# Binding an exposed strand and the patch beside it

How does a small protein hold on to a surface that mixes backbone hydrogen-bonding groups, greasy side chains and charges? Covering the greasy parts is favorable, but any polar group that loses its water needs a new partner. A nucleotidyltransferase from a Chloroflexota bacterium poses this problem for a 73-residue minibinder.

Target sequence, possibly a single domain: MTRLHTDHPLVQVETDLDGVPTLLRLNGVTHGEVGICNRWLVDDDWWREPVARHYYKLVTRDGLLCTVYLDEIRGTWHLERIFD

Starting binder: GHHNSYYSYDMSPRFRKLILPIIRRAKRRVRGNPHLERMAEELEYLLEYARSEEEMMIFNRKLDEFYEEARRL

Every structure here, and every verdict on whether binding gains, suffers or holds, comes from computation rather than measurement. Replacements are always in the binder, and each mutant is compared with its parent, the best design so far.

## Helix 1 and the binder strand

Ile22→Val shortens a helix 1 side chain that rests on target Val59 and Gly63. Predicted affinity rises, and the mutant becomes the parent. Valine keeps the glycine contact and trades target Val59 for Leu65, so the smaller branched group may fit this spot more comfortably.

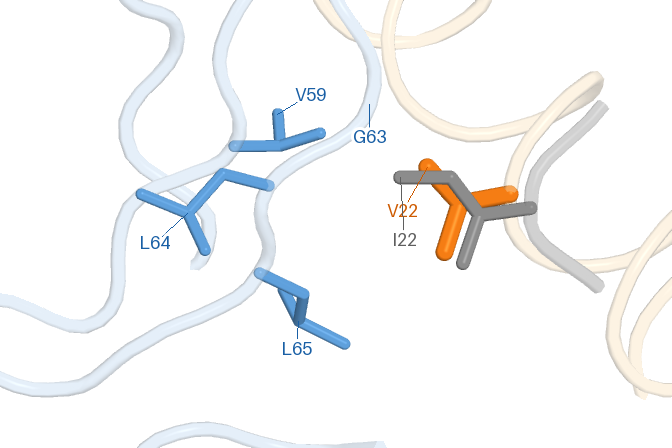
Ile22→Val near target Val59, Gly63 and Leu65, with the old side chain gray, the new one orange and target residues blue. Throughout, dashed lines are the polar contacts of just the one model drawn; the description keeps to bonds found in a majority of the models.

Tyr7→Phe removes the hydroxyl from a strand residue lying against target Trp40. The mutant scores level with the parent, which stays. Phenylalanine meets the same tryptophan, suggesting that the hydroxyl adds little.

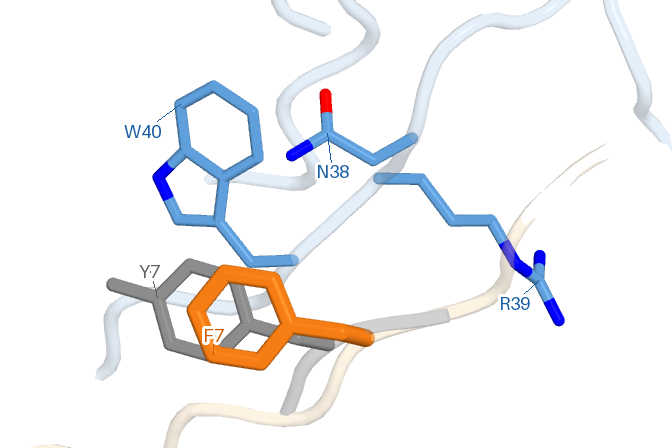
Tyr7→Phe beside target Asn38, Arg39 and Trp40.

## Where helices 1 and 3 meet the sheet

In helix 3, Tyr67→Ile replaces a ring that spans target Leu65, Phe83 and Asp84. The modelled interface deteriorates sharply. Isoleucine reaches both hydrophobic residues but misses the aspartate, and binder Asn60 loses its hydrogen bond to target Lys57. A compact branched group probably cannot cover this surface as a broad ring does.

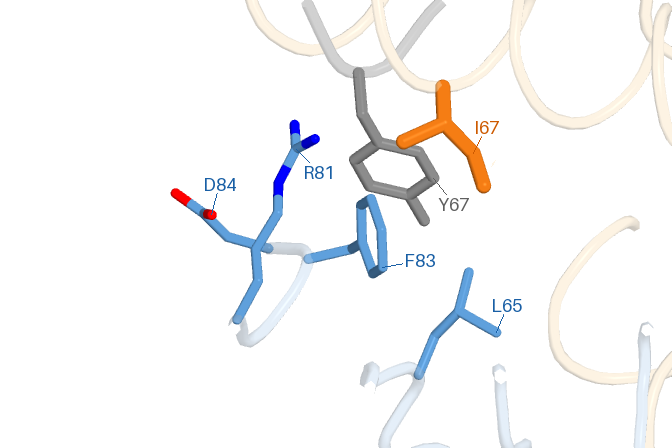
Tyr67→Ile with target Leu65, Phe83 and Asp84.

Ile19→Gln/Leu63→Ile/Glu68→Lys alters both helices. In the parent, Ile19 touches target Val59 and Leu65, Leu63 shares that leucine, and Glu68 grazes target Arg81. This mutant comes out far behind in the prediction. It cannot be placed reliably on the target, so its contacts are unknown. A polar amide on a greasy patch and a lysine near an arginine are both plausible liabilities, but neither is tested alone.

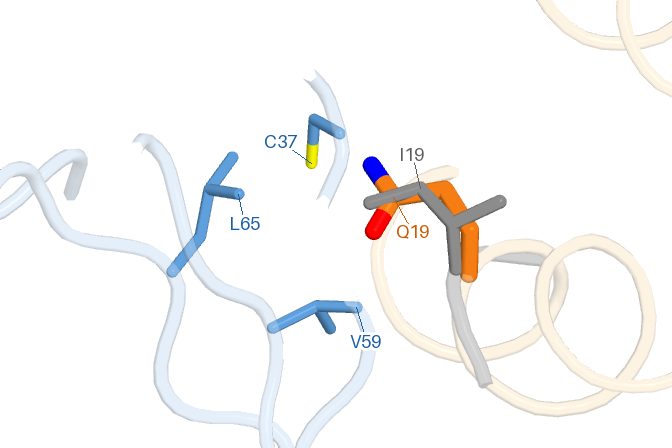
Ile19→Gln, with the mutant laid onto the parent's pose, near target Cys37, Val59 and Leu65.

Next comes Ser8→Val/His35→Arg/Asn60→Asp. Binder Ser8 pairs its backbone with target Arg39, and binder His35 has no lasting contact. Asn60 of the binder lies against target Cys37 and Asn38, hydrogen bonding to the cysteine's backbone and to target Lys57. The mutant scores above the parent and takes its place.

Val8 keeps the backbone bond and also leans on target Arg39, while Asp60 forms a salt bridge with target Lys57 and a hydrogen bond with target Asn38. Binder Met11 and Ser12 gain backbone bonds to target Cys37 and Ile36. Charge pairing and a longer seam of hydrogen bonds could both help, although no single replacement can claim the gain.

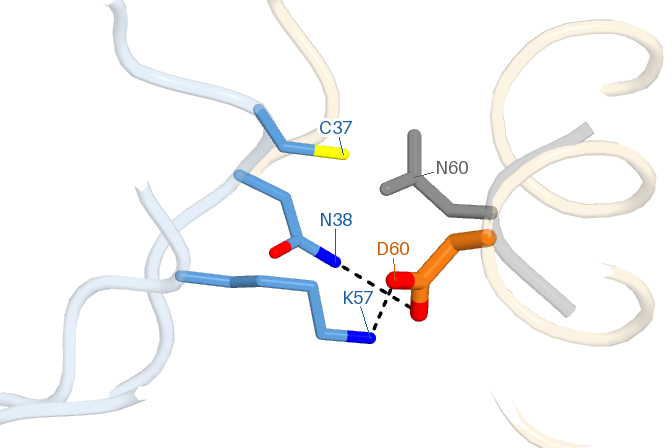
Asn60→Asp among target Cys37, Asn38 and Lys57.

## The rim of the interface

Gly1→Asp puts a charge at the binder's tip, which only brushes target Asp45. Predicted affinity holds steady, and the parent is kept. The aspartate skims target Asp44 and Trp46, apparently too lightly to matter.

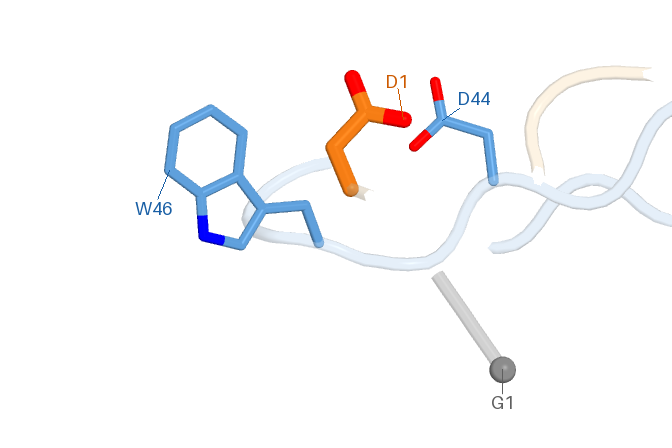
Gly1→Asp near target Asp44 and Trp46, with the parent laid onto the new pose.

Arg25→Lys keeps the charge of a helix 1 residue that just reaches target Gly63. The prediction is a tie, so arginine stays. Lysine finds no steady partner, consistent with a peripheral position.

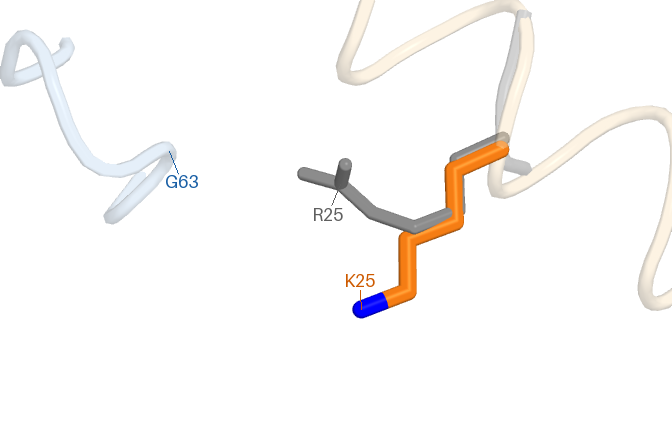
Arg25→Lys near target Gly63.

## Along the target's exposed strand

Gly1→Pro/Tyr7→Phe/Asp60→Asn changes the tip near target Asp45, the ring on target Trp40 and the partner of target Lys57. Predicted affinity falls. Pro1 is disengaged, Phe7 leaves the tryptophan, and Asn60 returns to target Cys37 and Asn38 without a salt bridge. Backbone bonds from binder Asn4, Tyr6 and Met11 also disappear. Since Tyr7→Phe alone is neutral in an earlier parent, the lost charge is a reasonable suspect, though proline may contribute.

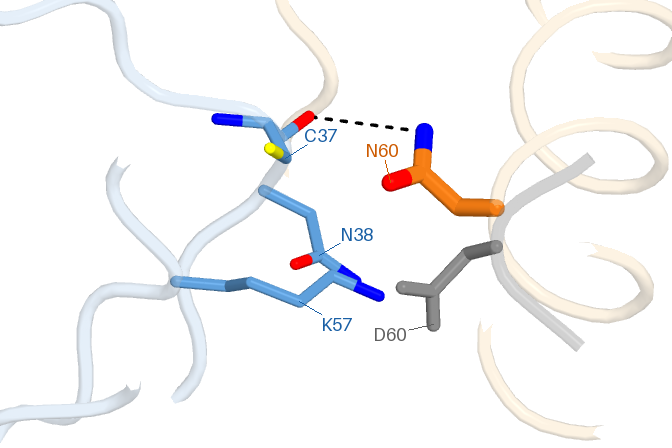
Asp60→Asn with target Cys37, Asn38 and Lys57.

His3→Gln/Val8→Met/Phe15→Tyr involves strand residues touching target Asp44 and Arg39, plus a helix 1 ring covering target Gly35, Ile36, Cys37 and Val59. The mutant scores about the same and is set aside. Tyr15 preserves the ring's contacts, while Gln3 and Met8 largely let go. A new salt bridge from binder Asp10 to target Arg39 may offset those losses.

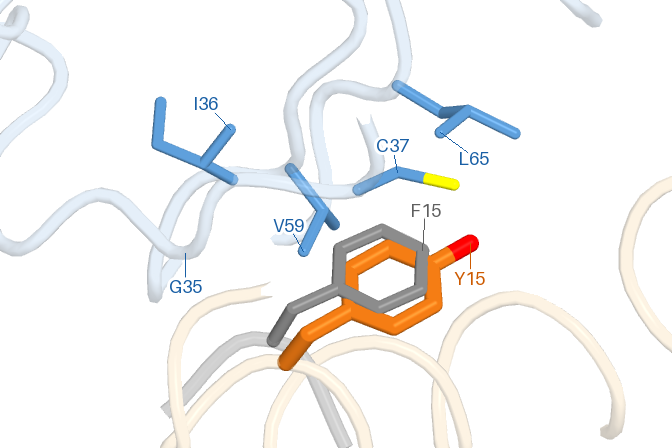
Phe15→Tyr over target Gly35, Ile36, Cys37 and Val59.

In His3→Pro/Leu18→Ile/Glu68→Ala, the outgoing histidine touches target Asp44, the leucine lies across target Glu33, Val59, Thr60 and Arg61, and the glutamate pairs with target Arg81. The result scores below the parent. Pro3 and Ala68 make no stable contact, and Ile18 shifts toward target Val34 and Gly35. Binder Tyr6, Met11 and Ser12 lose backbone bonds, so frayed pairing may be the cost, whichever replacement causes it.

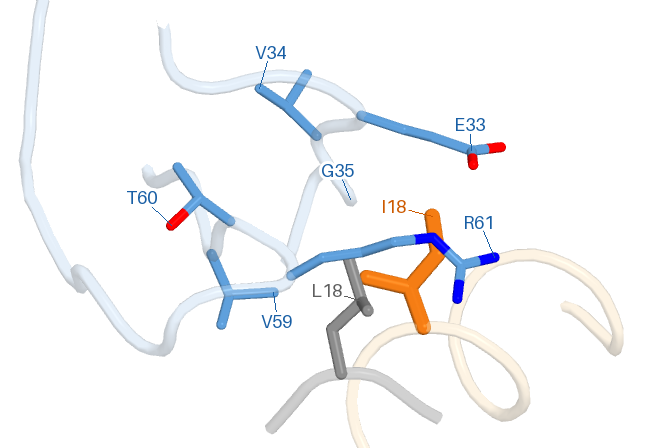
Leu18→Ile amid target Glu33, Val34, Gly35, Val59 and Arg61.

Tyr6→Lys/Arg14→Glu/Phe15→Met replaces a backbone partner of target Leu41, a salt-bridge partner of target Glu33 and the ring that reaches target Val59. Predicted affinity drops steeply. Lys6 hardly meets the target, Glu14 disengages, Met15 misses the valine, and several backbone bonds vanish. Repulsion between the glutamates and the loss of a flat ring are likely contributors, but their effects cannot be separated.

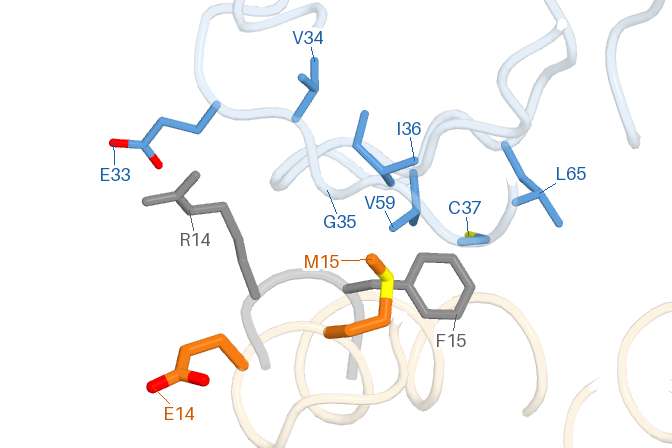
Phe15→Met and Arg14→Glu beside target Glu33 through Cys37 and Val59.

## The binder's N-terminus

Asn4→His changes a residue whose backbone bonds to target Asp43. The modelled interface is no better or worse, and the parent stands. Histidine makes the same bond, which does not involve the side chain. Binder Arg14 loses its salt bridge to target Glu33 here, suggesting that this pair is dispensable.

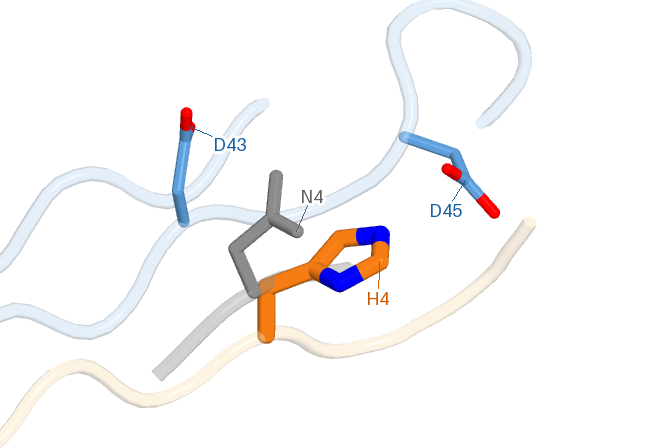
Asn4→His near target Asp43 and Asp45.

Gly1→Ala adds a methyl group where the binder grazes target Asp45. The prediction hardly moves, so glycine remains. Alanine settles against target Trp46, a contact presumably too small to count.

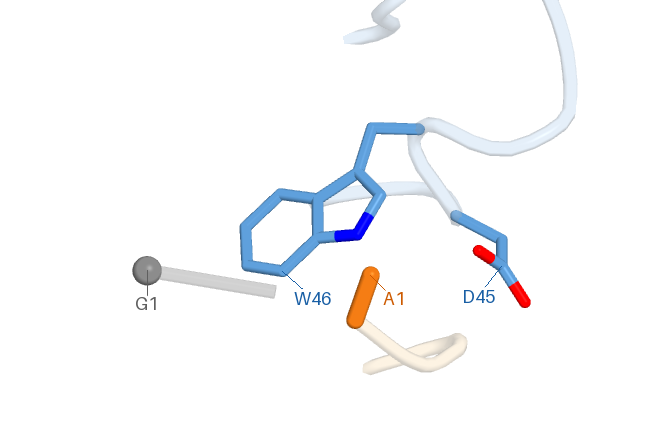
Gly1→Ala by target Asp45 and Trp46, with the parent laid onto the new pose.

## The patch around target Leu65

Tyr67→Asn puts a short amide in place of the ring on target Leu65, Phe83 and Asp84. The mutant comes out behind in the prediction. Asparagine scarcely reaches the hydrophobic pair, and binder Arg29 loses its hydrogen bond to the backbone of target Asp84. With both a greasy and a polar substitute scoring lower, tyrosine's size and shape seem to matter.

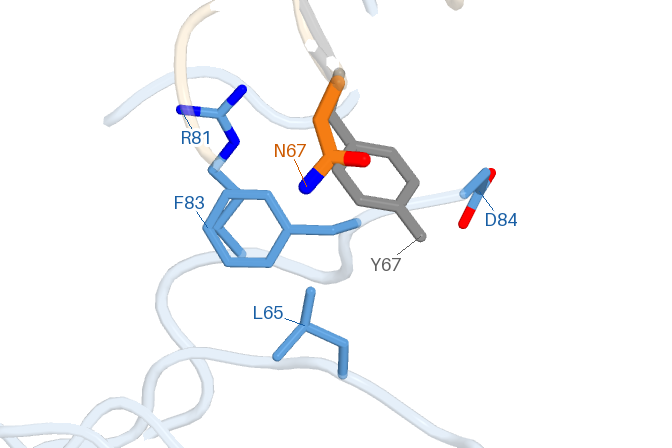
Tyr67→Asn with target Leu65, Phe83 and Asp84.

Ile19→Met offers a longer, unbranched side chain where isoleucine meets target Val59 and Leu65. The modelled interface improves, making this mutant the parent. Methionine touches the same pair, and binder Leu18 gains contact with target Val34, although binder Glu68 loses its salt bridge to target Arg81. The flexible chain may mold itself better to the patch, but the contacts alone do not establish why.

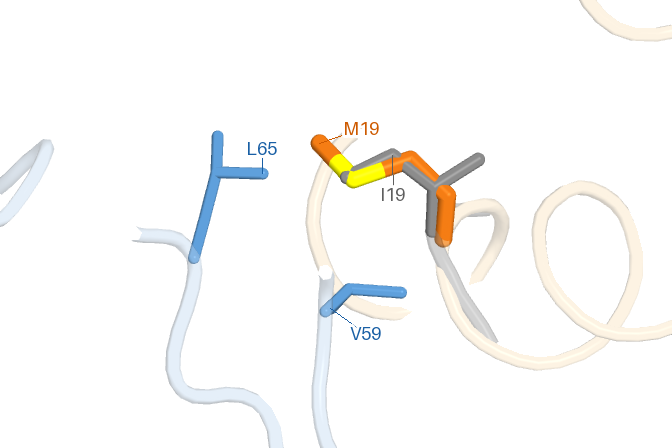
Ile19→Met against target Val59 and Leu65.

## Polar positions around the edge

Gly1→Asp/Lys17→Arg/Glu68→Asp changes outlying residues: the glycine brushes target Asp45 and Trp46, the lysine has no regular partner, and the glutamate grazes target Arg81. Predicted affinity is essentially unchanged, and nothing is carried forward. Asp1 just reaches target Thr2, while Arg17 and Asp68 form salt bridges with target Glu33 and Arg81, respectively. Any benefit may be cancelled because Arg17 sits near the like charge of target Arg61 and binder Ser12 loses its bonds to target Ile36.

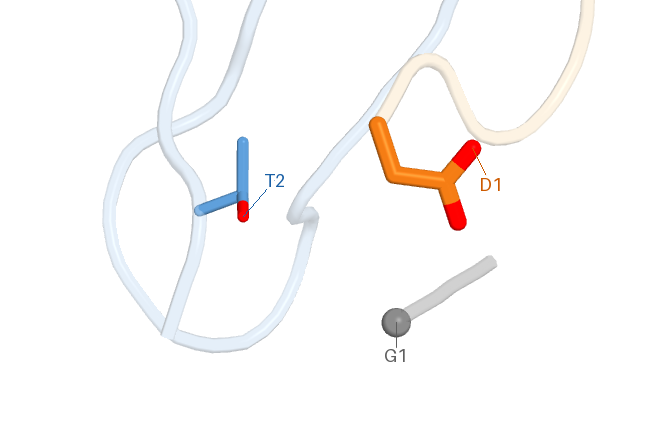
Gly1→Asp near target Thr2, with the parent laid onto the new pose.

Gly1→Asp is then made alone in this parent, at the tip beside target Asp45 and Trp46. It scores on a par and is not kept. The aspartate has no persistent contact and probably faces water.

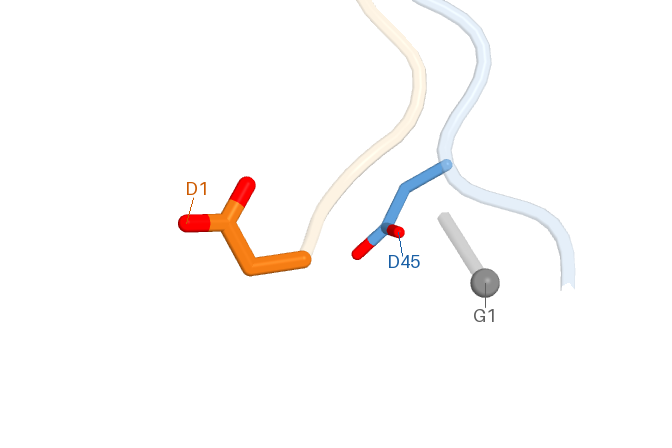
Gly1→Asp and target Asp45, with the parent laid onto the new pose.

Gly1→Asp/Asp10→Ser/Lys17→Arg combines changes at the loose tip and the unpartnered lysine with one at a loop residue whose backbone bonds to target Cys37. The prediction comes out even, leaving the parent in place. Asp1 stays free, Ser10 keeps the bond and adds another to the cysteine's backbone, and Arg17 pairs with target Glu33. Such polar contacts may only repay the cost of displacing water.

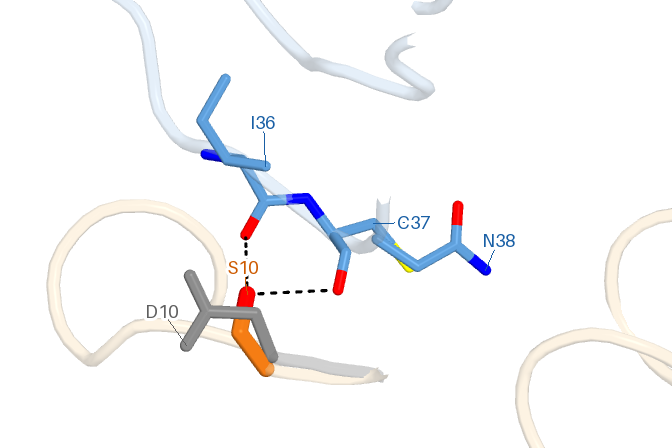
Asp10→Ser alongside target Ile36, Cys37 and Asn38.

Asp10→Ser by itself isolates that backbone partner of target Cys37. Predicted affinity stays about where it is, and aspartate is retained. Serine preserves the pairing and adds hydrogen bonds to the backbone of target Ile36 and Cys37, perhaps again an even trade with water.

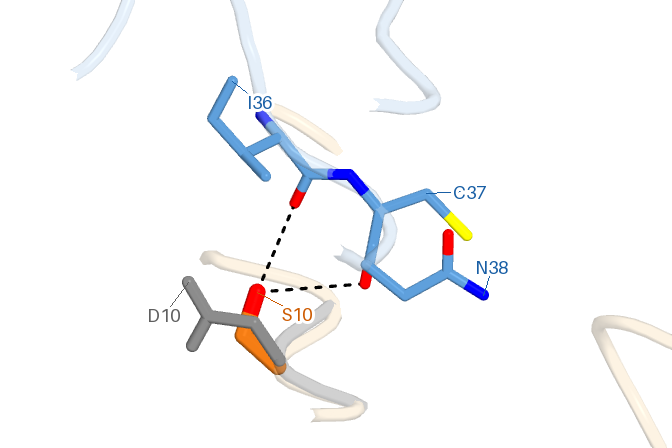
Asp10→Ser as a lone replacement, with target Ile36, Cys37 and Asn38.

## The whole interface

The best design is the parent established by Ile19→Met, which carries Ser8→Val/Ile19→Met/Ile22→Val/His35→Arg/Asn60→Asp. It scores far above the starting binder, and its interface is predicted with confidence.

Final binder: GHHNSYYVYDMSPRFRKLMLPVIRRAKRRVRGNPRLERMAEELEYLLEYARSEEEMMIFDRKLDEFYEEARRL

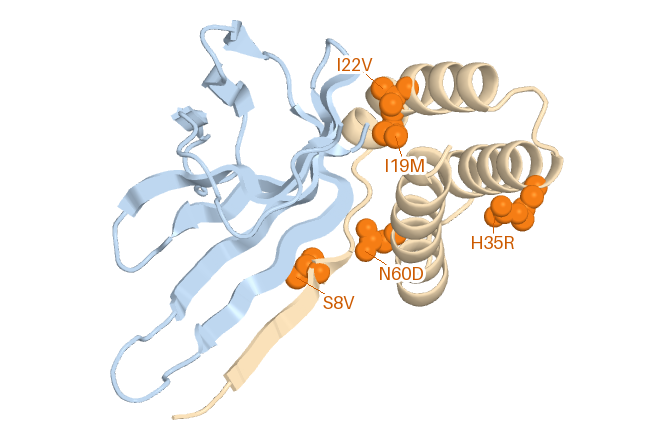
The final complex, with the target pale blue, the binder pale orange and side chains that differ from the start as orange spheres.

The predictions favor a binder whose strand and following loop, from Asn4 to Ser12, pair with the target backbone between Ile36 and Asp43. Beside this seam they favor hydrophobic cover for target Cys37, Val59, Gly63 and Leu65: an aromatic ring at binder position 15, leucine at 18 and 63, methionine at 19 and valine at 22. Binder Tyr67 extends that cover to target Phe83, and either tyrosine or phenylalanine at position 7 suits target Trp40. The preferences at 19, 22 and 67 are the best supported, because single replacements reveal them.

Among the charges, the models favor aspartate at binder position 60, joining Asp64 opposite target Lys57, though that evidence comes from combined replacements. They argue against giving up the ring at 67 or unzipping the backbone pairing and, more tentatively, against a polar residue at 19 or an acid at 14. Extra salt bridges at the rim and new side chains at the binder's tip bring no predicted gain.